# Antibody replacements against a Microbacteriaceae metalloprotease

The target was a metalloprotease from Microbacteriaceae, or possibly one domain of it, and the binder was an antibody Fv.

Target sequence: MIVVISRSGGFAGIRLTWQLRLDDRPDASDWLALIAELPWTEITARAPEPDRYVYTIRCADQTATLSEPQLEGPWRELVTRVQREVPPSPTRRQPGAAH

Starting design: VH: QVQLVQSGAEVKKPGSSVKVSCKASGGSLRHYAVHWVRQAPGQGLEWMGIIVPISGSTYYNQRFKGRVTITADESTSTAYMELSSLRSEDTAVYYCARTPYYEEADEDDIVWGQGTLVTVSS VL: DIVMTQTPLSLSVTPGQPASISCRSSQSLDLSPGNYLLHWYLQKPGQSPQLLIYEASKRFSGVPDRFSGSGSGTDFTLKISRVEAEDVGVYYCMQDLKYPFTFGQGTKLEIK

Numbering runs sequentially along each chain, not by antibody convention. The site included a target loop carrying F11, a second loop around P50 and R52, and neighbouring strands and arginines. At the start, F11 sat between the heavy and light chains, among mostly aromatic and aliphatic side chains.

All structures and outcomes were computed, not measured, with each outcome drawn from a comparison of predicted interfaces. Each design was built on, and ranked against, the best so far, called the working design.

## Heavy-chain D109Y and light-chain D96L

This pair ranked worse and was dropped. Light-chain D96, in CDR-L3, had hydrogen-bonded to the backbone of target F11 and A12, whereas leucine could only rest against G10 and F11. Heavy-chain Y109, in CDR-H3, gave up a salt bridge to target R92. Either polar loss could have contributed.

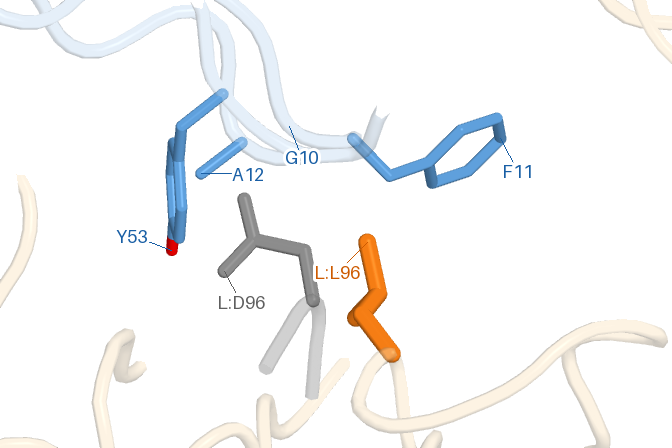
Light-chain D96L beside target G10, F11, A12 and Y53, with the old side chain gray, the new one orange and the target blue. Throughout, dashed lines are the polar contacts of just the one model drawn; the description keeps to bonds found in a majority of the models.

## Light-chain L37S and L97H

These replacements ranked better and gave the new working design. In CDR-L1, the small serine largely withdrew from target Y53, and light-chain L31 met that ring instead, perhaps because room had opened. In CDR-L3, H97 kept the hydrogen bond to target R52, which came from its backbone and so did not require leucine.

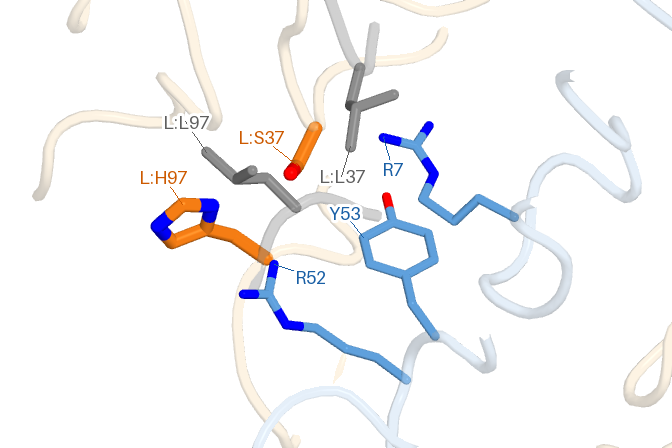
Light-chain L37S and L97H with target R7, R52 and Y53.

## Light-chain L31E, G34Y and F60Y

The ranking improved, and all three were carried forward. Light-chain E31 traded contact with target Y53 for a salt bridge to R52, a plausible source of the gain despite the like charge of target E68 nearby. Its CDR-L1 neighbours S32 and P33 reached the target helix at Q83 and R84. Light-chain position 34 had no lasting contact before or after, and Y60, in CDR-L2, stayed against target I14.

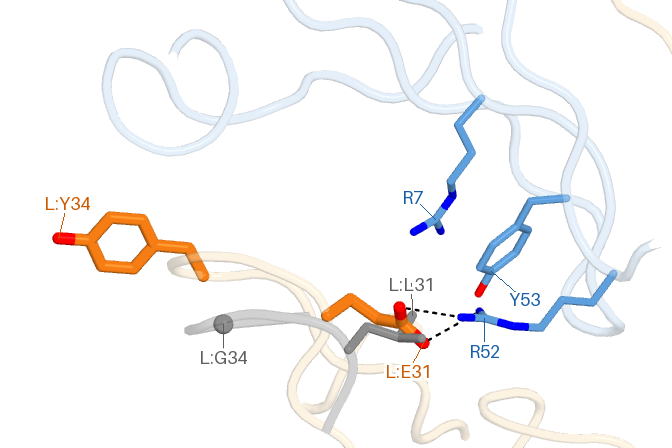
Light-chain L31E and G34Y with target R7, R52 and Y53.

## Heavy-chain V52L and S55F, light-chain N35M and K58F

This design ranked better and became the working design. In CDR-H2, the longer L52 settled against target P50, and F55 reached target P48. Proline rings offer nonpolar faces that suit such side chains. Light-chain M35, in CDR-L1, turned glancing contact with target L16 and P88 into closer packing, while light-chain F58 found no steady partner. Added hydrophobic contact probably helped, though no replacement was tested alone.

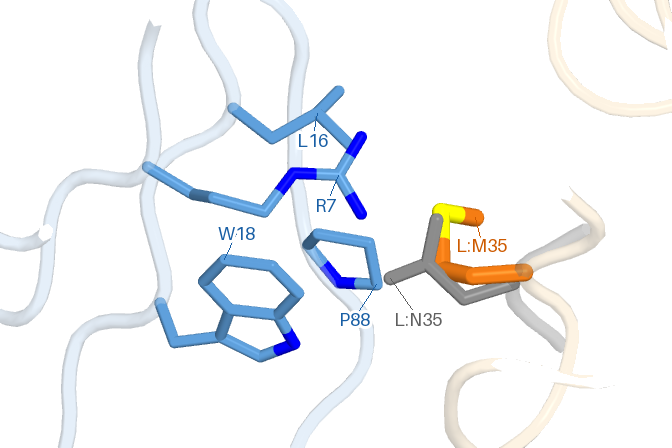
Light-chain N35M with target R7, L16, W18 and P88.

## Heavy-chain F55Y and Y102D, light-chain E31R

The ranking hardly moved, so the working design stood. Heavy-chain D102, in CDR-H3, lost the tyrosine's packing against target R46 and V54, while heavy-chain Y55 kept target P48 and added A47. Light-chain R31 faced a like charge in target R52 but formed a salt bridge with E68 and touched Y53. Gains and losses may have cancelled.

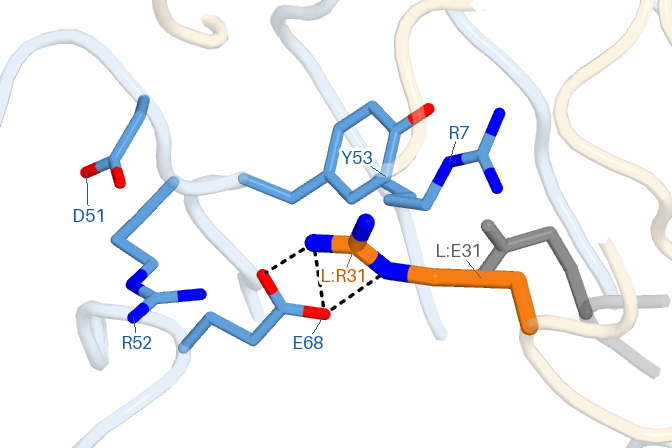
Light-chain E31R with target R52, Y53 and E68.

## Heavy-chain Y102F and light-chain Y99D

Together these ranked worse and were set aside. Without its hydroxyl, heavy-chain residue 102 shifted from target R46 and V54 to P48, and neighbouring Y101 lost its hold on target D51. In CDR-L3, D99 put a negative charge beside that same aspartate, where tyrosine had only brushed the loop. Repulsion and the altered CDR-H3 contacts were both plausible costs.

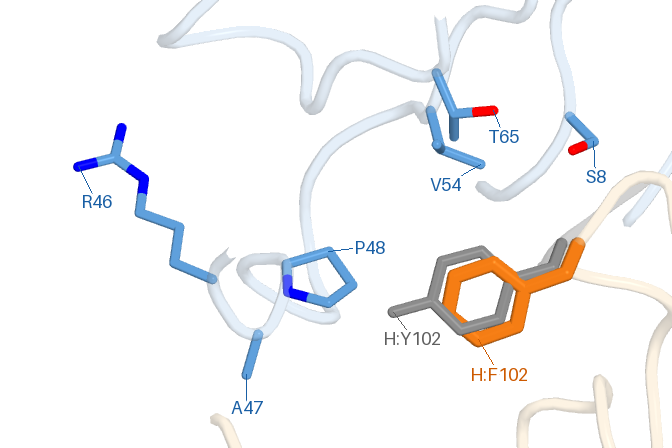
Heavy-chain Y102F with target R46, P48 and V54.

## Light-chain Y54L and D96K

This design ranked far worse and was discarded. Light-chain framework residue Y54 had lain against target I14, and light-chain D96 had hydrogen-bonded to the backbone of target F11. The new complex could not be placed reliably, so its contacts were unknown. Lysine cannot accept a backbone hydrogen bond as aspartate can, which would fit the earlier D96L result, but the lost aromatic ring may also have mattered.

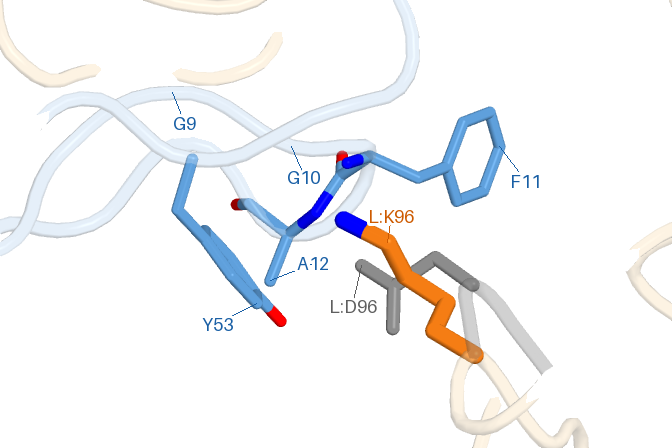
Light-chain D96K with target G10, F11, A12 and Y53.

## Heavy-chain P100Q and E103V, light-chain H39L and E55M

The four ranked worse, and none was kept. Heavy-chain V103, in CDR-H3, still touched target T56 but lost the salt bridge to R58. Likewise, light-chain M55, in CDR-L2, still touched target L16 but lost the bridge to R7. Heavy-chain Q100 preserved the proline's contacts, and light-chain L39 added target F11 to A12. The lost charge pairs therefore seemed the likeliest cause.

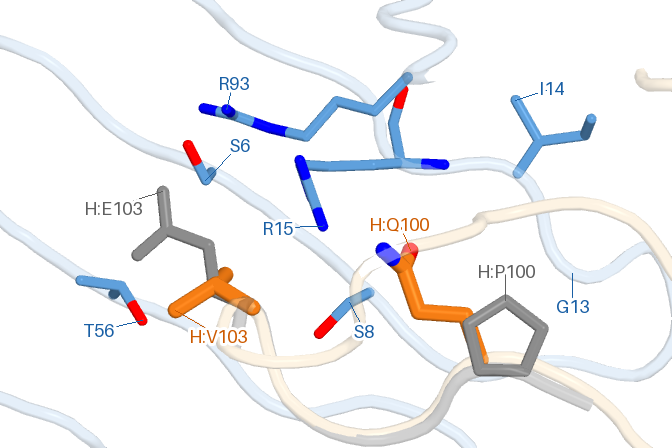
Heavy-chain E103V and P100Q with target G13, R15, T56 and R93.

## Heavy-chain D106N and light-chain Y60F

This pair ranked about level with the working design and was not adopted. Neutral N106, in CDR-H3, lost a salt bridge to target R93, suggesting that this charge pair mattered little. Light-chain position 60 met target I14 with either ring, so its hydroxyl appeared dispensable.

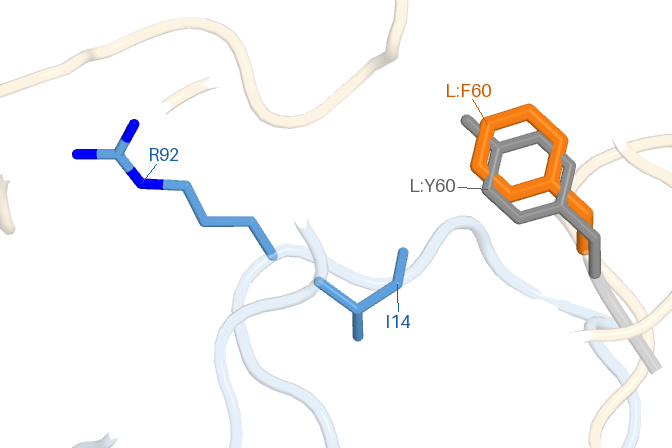
Light-chain Y60F with target I14 and R92.

## Heavy-chain F55Y, A105G and D109Y

No clear change in rank followed, and the working design remained. Heavy-chain Y55 still covered target P48, and the backbone of heavy-chain G105 held target R15 but released R93. Heavy-chain Y109 exchanged the salt bridge with target R92 for contact with P95. That D109Y was tolerated here pointed to light-chain D96L as the likelier liability in the first design.

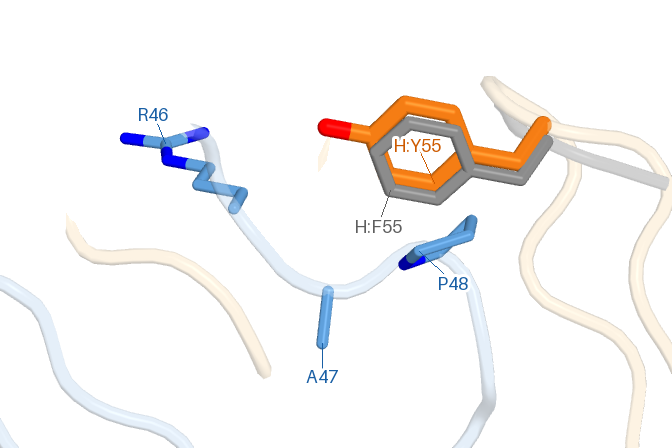
Heavy-chain F55Y with target R46, A47 and P48.

## Heavy-chain T99N, D106E and D108H, light-chain F101Y

These ranked about the same and were not carried forward. In CDR-H3, N99 swapped packing against target F11 for hydrogen bonds to the backbone of G10 and F11. Heavy-chain E106 lost target R93, and heavy-chain H108 held target R15 by a hydrogen bond in place of a salt bridge. Light-chain Y101 retained target F11 and R52. The new hydrogen bonds may have offset the lost charge pairs.

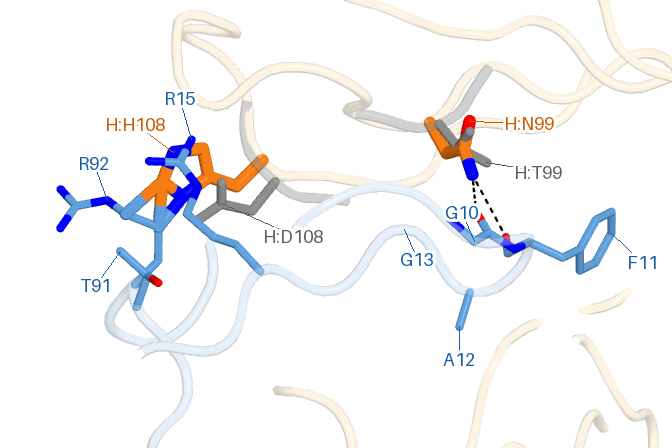
Heavy-chain D108H and T99N with target G10, F11, R15 and R92.

## Heavy-chain I110V and light-chain F101I

This pair ranked better and entered the working design. Both replacements shrank side chains around target F11. Heavy-chain V110, in CDR-H3, now only grazed that loop. Light-chain I101, in CDR-L3, kept target F11 but left R52, which light-chain Y99 took up. The pocket may have become less crowded, but the contacts did not clearly explain the gain.

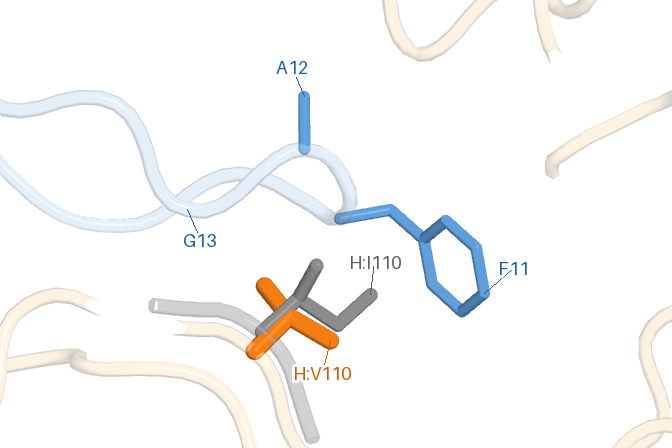
Heavy-chain I110V with target F11, A12 and G13.

## Heavy-chain L52N and Y102F

The result ranked worse, leaving the working design in place. Polar N52 drew back from target P50, and its CDR-H2 neighbour F55 lost target P48. Heavy-chain F102 kept target V54 but lost R46, which also lost its salt bridge to heavy-chain E104. Both designs containing Y102F had thus lost contact with R46 and fallen in rank, hinting at a role for the hydroxyl without isolating it.

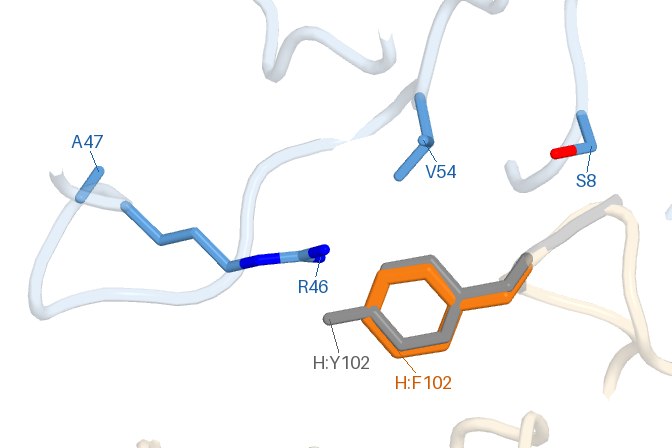
Heavy-chain Y102F with target S8, R46, A47 and V54.

## Heavy-chain T58V and Y101F

The ranking was essentially unchanged, and neither was retained. Heavy-chain position 58, in CDR-H2, only skimmed target P50 in either form. Heavy-chain F101, in CDR-H3, lost hydrogen bonds to the backbone of target G9 and D51, but stayed against D51 and V54 and added P50. Here the ring seemed to matter more than the hydroxyl.

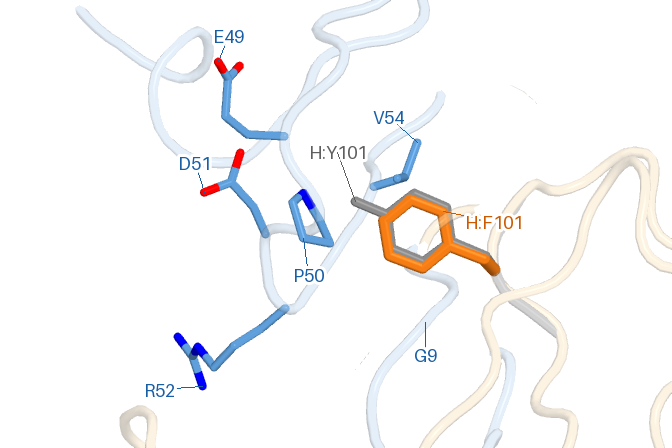
Heavy-chain Y101F with target G9, P50, D51 and V54.

## Heavy-chain Y102D and light-chain E31Y

This combination ranked worse and was dropped. Heavy-chain D102 again gave up packing against target R46 and V54. Light-chain Y31 lost the salt bridge to target R52 and lay against R7 and W18 instead. Y102D had earlier been tolerated alongside E31R, which found another salt bridge, so having no charge at light-chain 31 may have been the difference, although those designs also differed elsewhere.

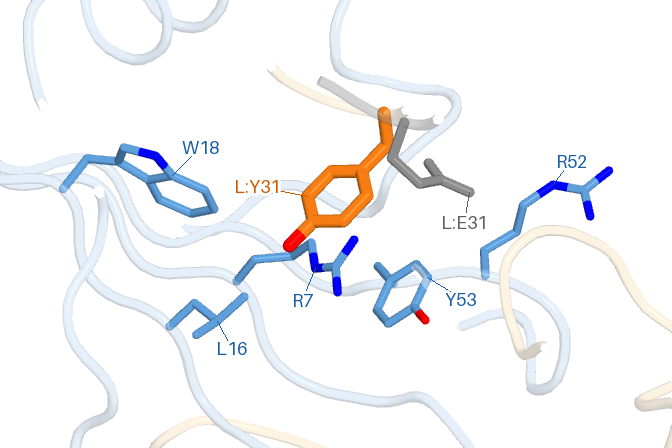
Light-chain E31Y with target R7, W18, R52 and Y53.

## The final design and what the target wants

The best design was the one produced by heavy-chain I110V and light-chain F101I, and it ranked far better than the start, with a confidently predicted interface. It also carried heavy-chain V52L and S55F, and light-chain L31E, G34Y, N35M, L37S, K58F, F60Y and L97H.

Final design: VH: QVQLVQSGAEVKKPGSSVKVSCKASGGSLRHYAVHWVRQAPGQGLEWMGIILPIFGSTYYNQRFKGRVTITADESTSTAYMELSSLRSEDTAVYYCARTPYYEEADEDDVVWGQGTLVTVSS VL: DIVMTQTPLSLSVTPGQPASISCRSSQSLDESPYMYSLHWYLQKPGQSPQLLIYEASFRYSGVPDRFSGSGSGTDFTLKISRVEAEDVGVYYCMQDHKYPITFGQGTKLEIK

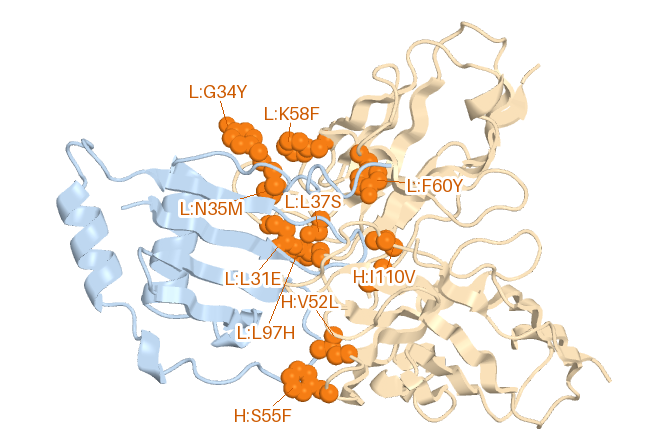
The whole final complex, with the target pale blue, the binder pale orange and side chains that differ from the start as orange spheres.

The predictions favored a largely hydrophobic pocket for target F11, lined by heavy-chain H35, V37, W47 and W112 and light-chain Y41, M94 and F103, with the smaller heavy-chain V110 and light-chain I101 preferred as a pair. Light-chain D96 supplied a hydrogen bond to that loop's backbone. Farther out, they favored sizeable nonpolar side chains at heavy-chain 52 and 55, over target P50 and P48, and at light-chain 35, against target L16 and P88. An aromatic ring suited heavy-chain 101, and tyrosine was the safest choice at 102.

For the target's arginines, the predictions favored glutamates at light-chain 31 and 55 and heavy-chain 103, facing R52, R7 and R58 respectively. The acids at heavy-chain 106, 108 and 109 appeared more replaceable.

The changes to avoid, by these predictions, were leucine or lysine at light-chain 96, an acid beside target D51, a polar residue at heavy-chain 52, and uncharged replacements for the favored glutamates. Because every design combined replacements, each of these preferences remains an inference.